A nanobody against a PqqD family protein from Nocardioides

The surface we are looking at belongs to a PqqD family protein from Nocardioides. It consists of a short loop, the strand that follows it, and stretches of helix alongside, and the binder that covers it is a nanobody.

Here is the target: MTTYAIADDIAWVSREELDAGGLPVAYVAPLPHGPAVVLEGSACLVWLLVAQGGTLEEIVEEAAELAGLAPSEVAADVEVLLTDLVAMGVVRTQ

And here is the starting nanobody: QVQLVESGGGLAKPGGSLRLSCVATGTIPSIISMGWYRQAPGKDRELVAEITSSGTITYADSVKGRFTISRDDAKNAVYLQMSDLKSEDTAVYYCNIWLLPIHGPFGYLHEYWGQGTRVTVSS

Computed backbone of the complex, before any changes:
Amino acid sequence: MTTYAIADDIAWVSREELDAGGLPVAYVAPLPHGPAVVLEGSACLVWLLVAQGGTLEEIVEEAAELAGLAPSEVAADVEVLLTDLVAMGVVRTQ
Amino acid sequence: QVQLVESGGGLAKPGGSLRLSCVATGTIPSIISMGWYRQAPGKDRELVAEITSSGTITYADSVKGRFTISRDDAKNAVYLQMSDLKSEDTAVYYCNIWLLPIHGPFGYLHEYWGQGTRVTVSS
């Protein structure tokens, strides 16, 4: 069973709007000078779920709940996003 | 996946000219900005020039009036016309682009770098 987690040597911070109603954002970069990734809105939420660690199914279920959608409605898009993040080296599978 | 191919570097004399090219290949989502950075030995990488999808252009003070950035959206390419070259322009020049992939409700900004092309300005 494959789990996802933040890869080694990744710097990141997240910012969530509390009063202004803006979208959450995560700024992510491999150290020391890797290419940056900026994850906004729903993508930031998926990043935060990855930071907790989990299987694809767990991440899909949580992402769907946060979006008010069925897991089947977001599963393919979550998987493609995670695949992209793994290919960029900011997320690892274990 | 996206790859950047830089070309046009090489040796120039002071006062000479070079034109750098960078072409993005692969499956290319929306491009937010394209630009050039440079790194001389022992120094930090610094911005040279950037052009956004809206057409906003930024130059480093050290190159204003001498360098011109342009883009060709049909080819997913960015160019740097370098004129009145100086010894302090000697560096490895890196193409940099920011892409916006979108997968359903999940969009993100991702930076890509070229492998670099060396520019040497010496008599």

Every structure and every effect on binding that I describe is a computed best guess, with no measurement behind it. I number residues sequentially along each chain, without an antibody numbering scheme. Each mutant is made from, and compared with, the best design so far, which I call the parent.

Taken on its own, H110A appears to favor binding in the prediction. With histidine at this CDR3 position, the nanobody has no reliable placement on the target. With alanine it settles into one, and Ala110 just grazes the target's Ala36 and Met88. Since the new side chain touches so little, I infer that the benefit comes from removing bulk. This mutant becomes the parent.

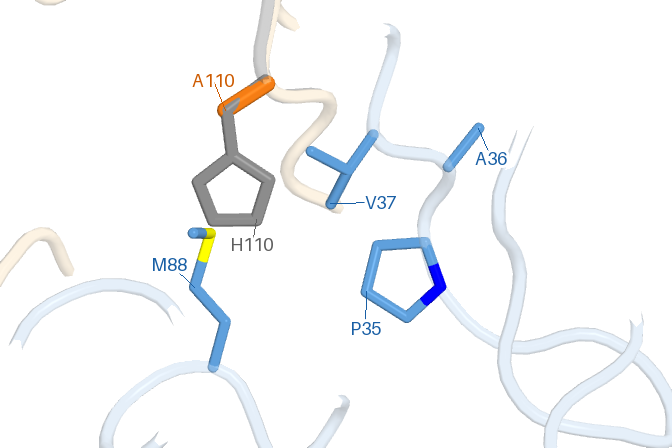
H110A beside target Pro35, Ala36, Val37 and Met88, with the old side chain in gray, the new one in orange and target residues in blue. In every panel, a dashed line is a polar contact in that particular model; the text follows the consensus of the predictions, so the two can differ.

The F106R+Y108A mutant is predicted to be far less able to bind. In the parent, Phe106 of CDR3 rests against the target's helical residues Ser42, Ala43, Val46, Asp77, Val78 and Leu81. The binder's Tyr108 lies against target Val37, Leu39, Leu81, Asp84 and Met88, and hydrogen bonds to that aspartate. The mutant has no dependable pose, plausibly because a charge and a methyl group are poor substitutes for two rings on a largely greasy surface. We keep the parent.

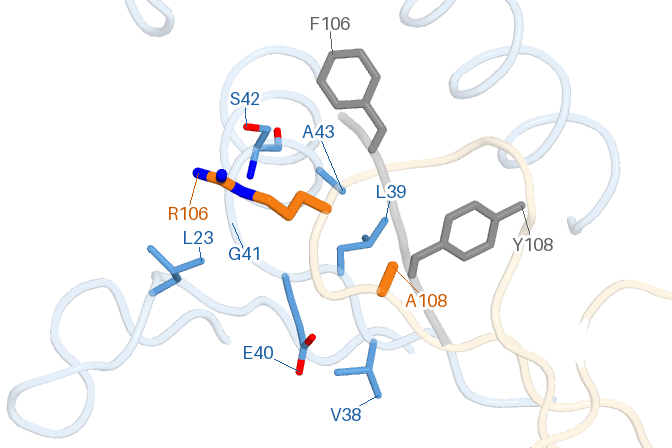
F106R+Y108A laid onto the parent's pose, with target Leu23 and Val38 through Ala43.

If I had to sum up the prediction for W98T+G104N, it would be much worse. In the parent's CDR3, Trp98 covers target Ala36 and Val38, while Gly104 only brushes target Asp77. After the mutations, the nanobody cannot be placed with confidence. Threonine cannot cover what an indole covers, and asparagine restricts a backbone more than glycine does, so either could be responsible.

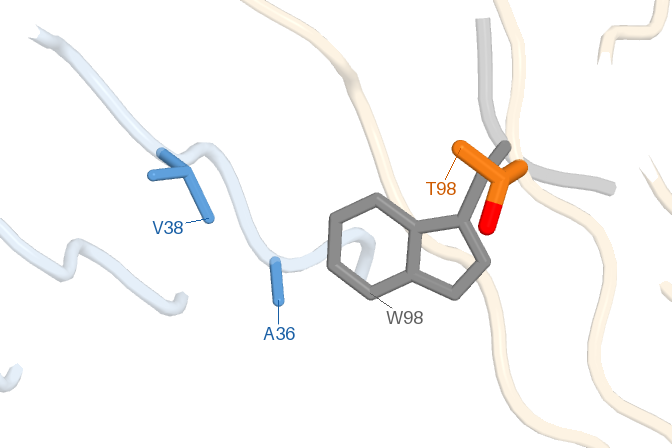
W98T with target Ala36 and Val38.

For A110I, we examine binding to the target, and the computed result is a large loss. The alanine's light touch on target Ala36 and Met88 gives way to an uncertain pose. Isoleucine might seem a natural partner for those nonpolar residues, but, as with histidine, there seems to be too little room.

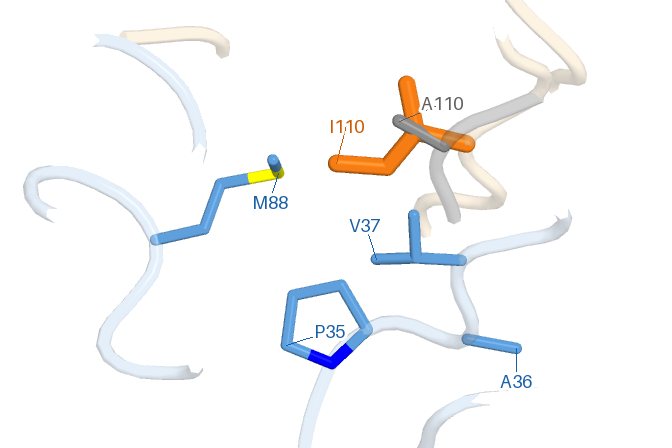
A110I with target Pro35, Ala36, Val37 and Met88.

Here's what Y108F+A110F does to this binder: it sharply lowers predicted affinity. The first mutation removes the hydroxyl that can hydrogen bond to target Asp84, and the second puts a ring where alanine grazes target Ala36 and Met88. No convincing complex remains. Because added bulk at binder position 110 is already harmful alone, this does not tell us what the hydroxyl is worth.

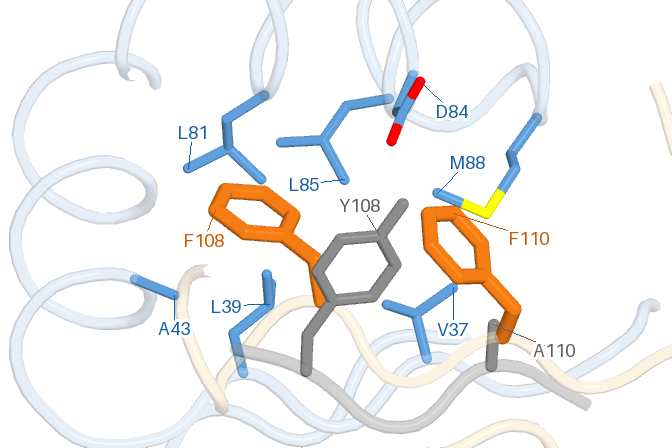
Y108F+A110F laid onto the parent's pose, with target residues including Val37, Leu39, Leu81, Asp84 and Met88.

By itself, F106Q appears to strongly disfavor binding in the model. This time only the ring that lies on target Ala43, Val46, Val78 and Leu81 is replaced, and that is enough to unsettle the whole pose. Glutamine is fairly long, but it is polar and flexible, so I infer that this patch calls for a broad hydrophobic side chain.

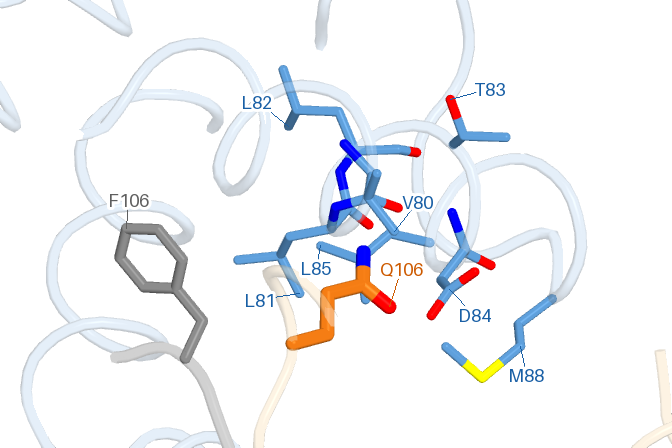
F106Q laid onto the parent's pose, with target Val80 through Leu85 and Met88.

The E111L mutation is expected to leave the nanobody much less able to bind. In the parent, Glu111 of CDR3 sits against the target's loop at Pro35 and Ala36, and both its backbone and its side chain hydrogen bond to the backbone of that alanine. The mutant finds no clear placement. Leucine could in principle keep the backbone pairing, so the missing side-chain bond is a likely cause.

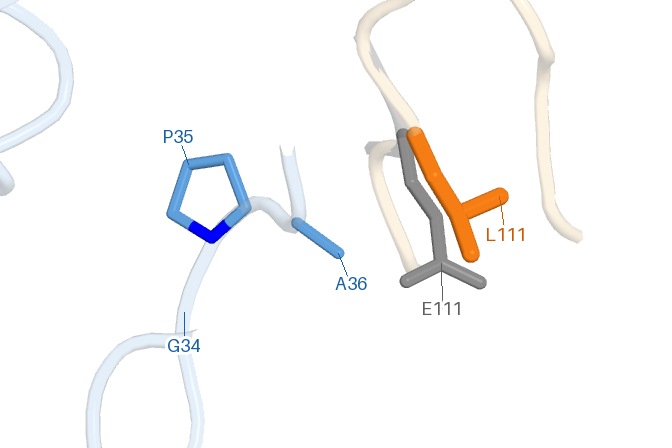
E111L with target Gly34, Pro35 and Ala36.

If I had to sum up the prediction for I32D in a word, it'd be better. This position is in CDR1, and neither isoleucine nor aspartate makes a lasting contact with the target, so the contacts don't explain the gain. We carry I32D forward, together with H110A.

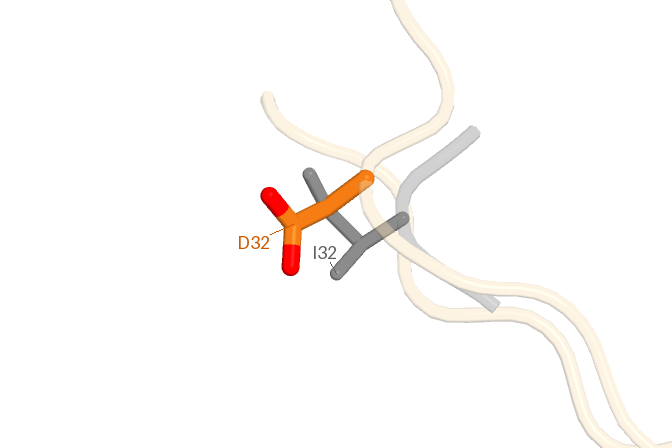
I32D, with no target residue close enough to be drawn.

When we examine T58D+P101V, the result is a predicted gain over the parent. Binder position 58, in CDR2, has no consistent target contact before or after, and position 101, in CDR3, only skims target Asp84 as either proline or valine. The new contacts appear elsewhere: the binder's His103 now leans on target Leu81, and its Gly107 makes a backbone-to-backbone hydrogen bond with target Glu40. Perhaps removing the proline lets CDR3 adjust, but I cannot credit either mutation separately. Both go into the parent.

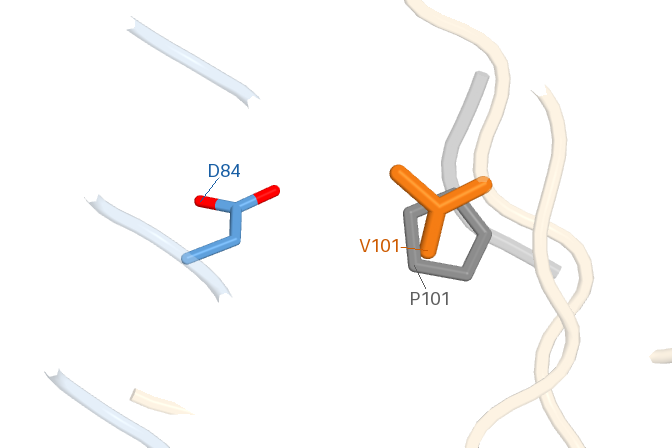
P101V with target Asp84.

Here's what L109M+A110W does: it greatly lowers the modelled affinity. The binder's Met109 keeps the backbone hydrogen bond to target Val38, but loses the packing that leucine has there. Its Trp110 presses on target Val37 and Met88, which looks attractive until we check the rest of CDR3. There, His103 loses target Leu81, Phe106 loses target Val74, which it reaches in the current parent, and Tyr108 loses target Val37. The indole may be making its contacts at its neighbors' expense, though the methionine could share the blame. The parent stays.

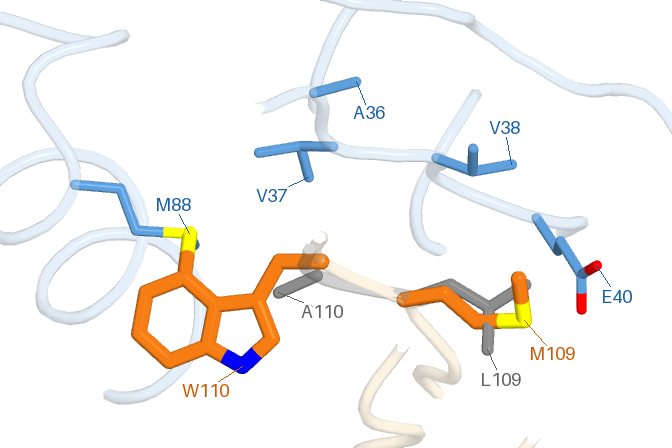
L109M+A110W with target Ala36, Val37, Val38, Glu40 and Met88.

Taken as a pair, F106N+Y108M is computed to disfavor binding heavily. Asparagine puts a small polar group where phenylalanine covers the target's helical patch. Methionine is hydrophobic, but offers neither tyrosine's flat ring nor its hydroxyl for target Asp84. The pose becomes unreliable, as the glutamine at binder position 106 would lead us to expect.

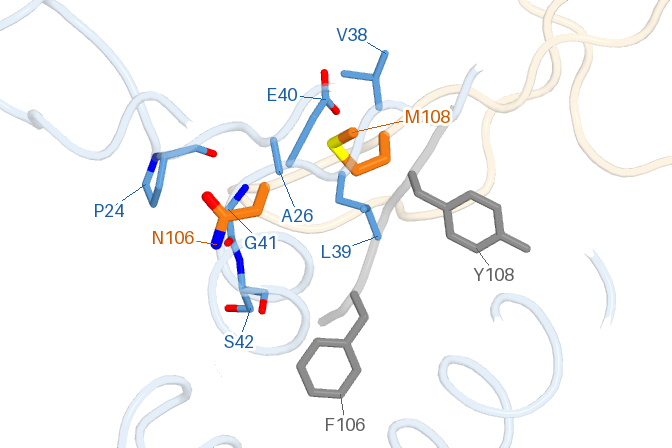
F106N+Y108M laid onto the parent's pose, with target Pro24, Ala26 and Val38 through Ser42.

The Y108R mutant is predicted to be far less able to bind the target. You might imagine arginine forming a salt bridge with target Asp84, but no trustworthy complex emerges. Tyrosine bonds to that aspartate while also covering target Val37, Leu39, Leu81 and Met88, and those nonpolar surroundings probably suit a charged group poorly.

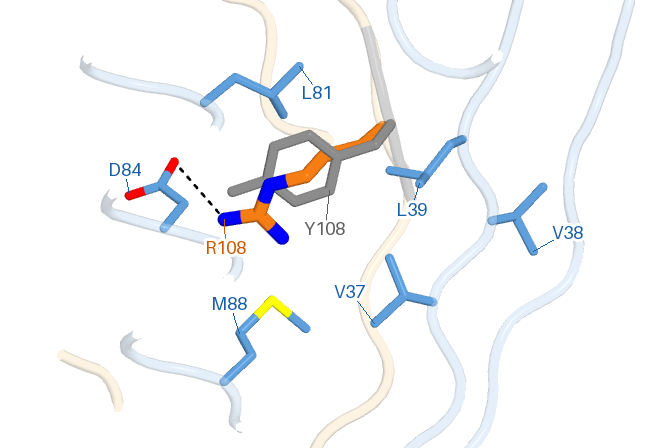
Y108R with target Val37, Val38, Leu39, Leu81, Asp84 and Met88.

My summary of G104D+Y112F, as modelled, is much worse. The binder's Asp104 brushes target Asp77, as the glycine does, but now two negative charges are neighbors. At the end of CDR3, Phe112 gives up the tyrosine's faint contact with target Met88. The backbone of binder Pro105 gains a hydrogen bond to target Ser42, yet His103, Phe106 and Leu109 lose their packing on target Leu81, Val74 and Val38, respectively. Charge repulsion, or the loss of glycine's flexibility, may be shifting the loop.

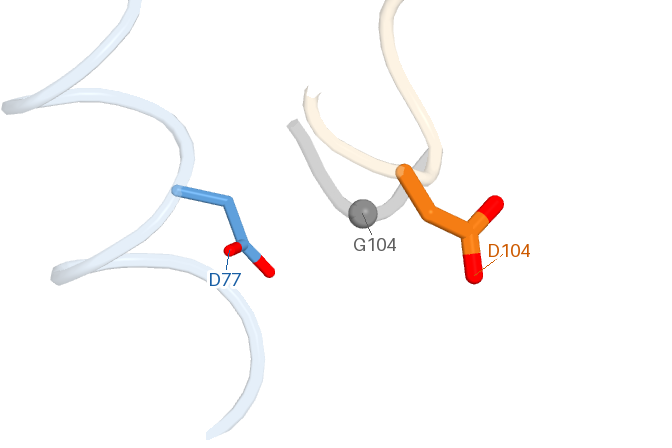
G104D with target Asp77.

We examine binding for A110S+Y112F, and the computed result is roughly parity with the parent. Serine grazes target Ala36 and Met88 just as alanine does, and the binder's Phe112 again lets go of target Met88. Since Y112F is tolerated here, G104D becomes the likelier culprit in the previous mutant. Neither mutation is carried forward from this pair.

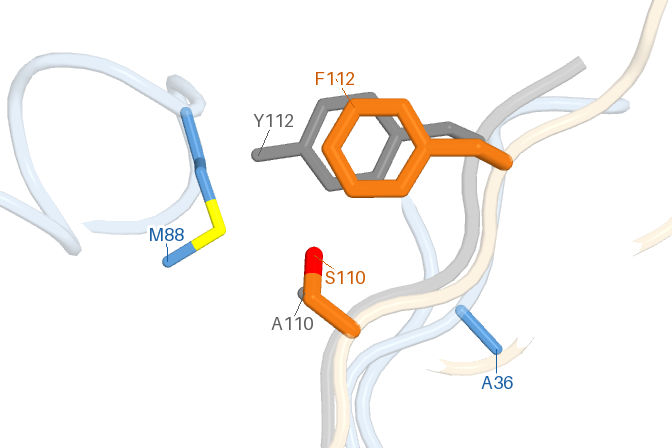
A110S+Y112F with target Ala36 and Met88.

Here's what Y108A does to this binder: it lowers predicted affinity a great deal. The tyrosine spans from the target's strand, at Val37 and Leu39, to its helix, at Leu81, Asp84 and Met88. Cut it back to a methyl group and the nanobody has no settled pose. No charge or bulk is added, so the loss points to the tyrosine's own contacts.

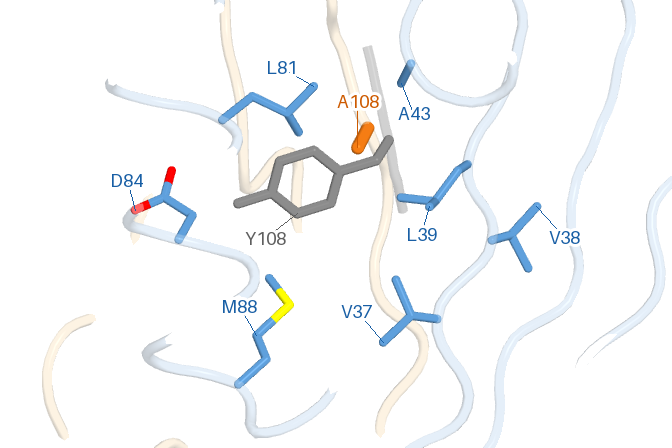
Y108A with target residues including Val37, Leu39, Leu81, Asp84 and Met88.

Taken together, A110S+Y112N appears to favor binding in the prediction. The binder's Ser110 keeps the light touch on target Ala36 and Met88, while Asn112 drops the tyrosine's contact with that methionine and finds no steady replacement. Next door, framework residue Trp113 now rests on target Pro35, although His103 and Phe106 lose target Leu81 and Val74, respectively. This mutant differs from A110S+Y112F only at position 112, so alongside the serine, asparagine does better than phenylalanine, perhaps because a smaller residue lets the tryptophan approach. Both mutations are kept.

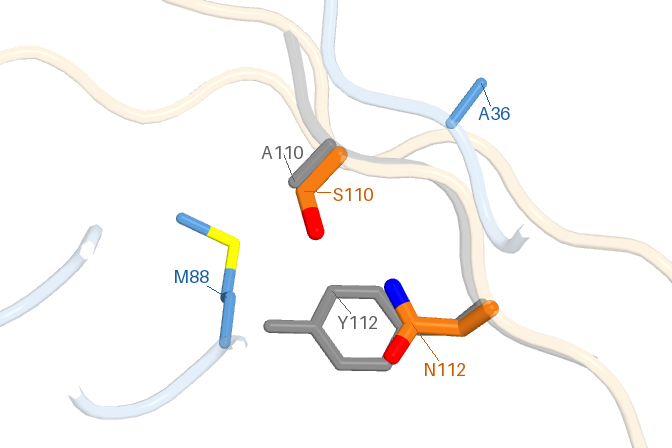
A110S+Y112N with target Ala36 and Met88.

That mutant is the best design overall. Relative to the start it carries I32D+T58D+P101V+H110S+Y112N, and it is predicted to bind far better, with a confidently modelled interface.

Here is its sequence: QVQLVESGGGLAKPGGSLRLSCVATGTIPSIDSMGWYRQAPGKDRELVAEITSSGTIDYADSVKGRFTISRDDAKNAVYLQMSDLKSEDTAVYYCNIWLLVIHGPFGYLSENWGQGTRVTVSS

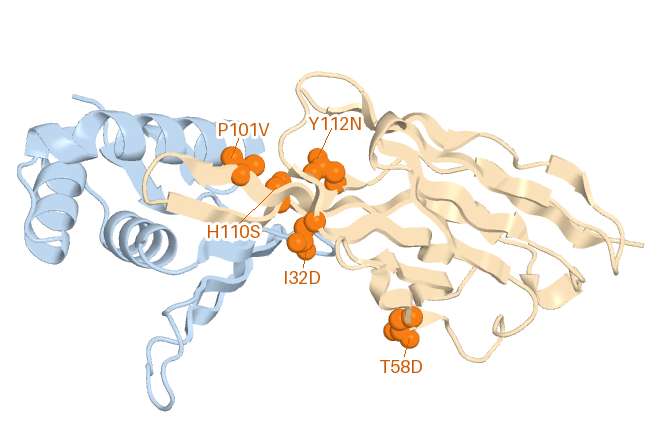
The whole final complex, with the target in pale blue, the binder in pale orange and the side chains that differ from the start as orange spheres.

So what does this target want from a binder? The predictions favor a CDR3 built around two aromatic side chains: phenylalanine at 106 for the hydrophobic helical patch, and tyrosine at 108 to bridge strand and helix and hydrogen bond to target Asp84. Around them, the binder's Gly107, Leu109 and Glu111 pair backbone to backbone with target Glu40, Val38 and Ala36, and glutamate is favored over leucine at 111, probably for its extra hydrogen bond. The binder's Trp98 and Trp113 cover the target's loop and nearby strand, while its His103 meets target Val80 and Asp84 and its Pro105 meets target Asp77, though none of these four is tested alone.

The predictions also favor a small residue, alanine or serine, at binder position 110, with asparagine at 112 accompanying the serine. They favor Asp32 and the Asp58 and Val101 pair as well, for reasons those residues' own contacts don't reveal. What they argue against is bulk at 110, a polar or charged replacement at 106, a truncated or charged one at 108, and, less certainly, an acid at 104 beside the target's Asp77.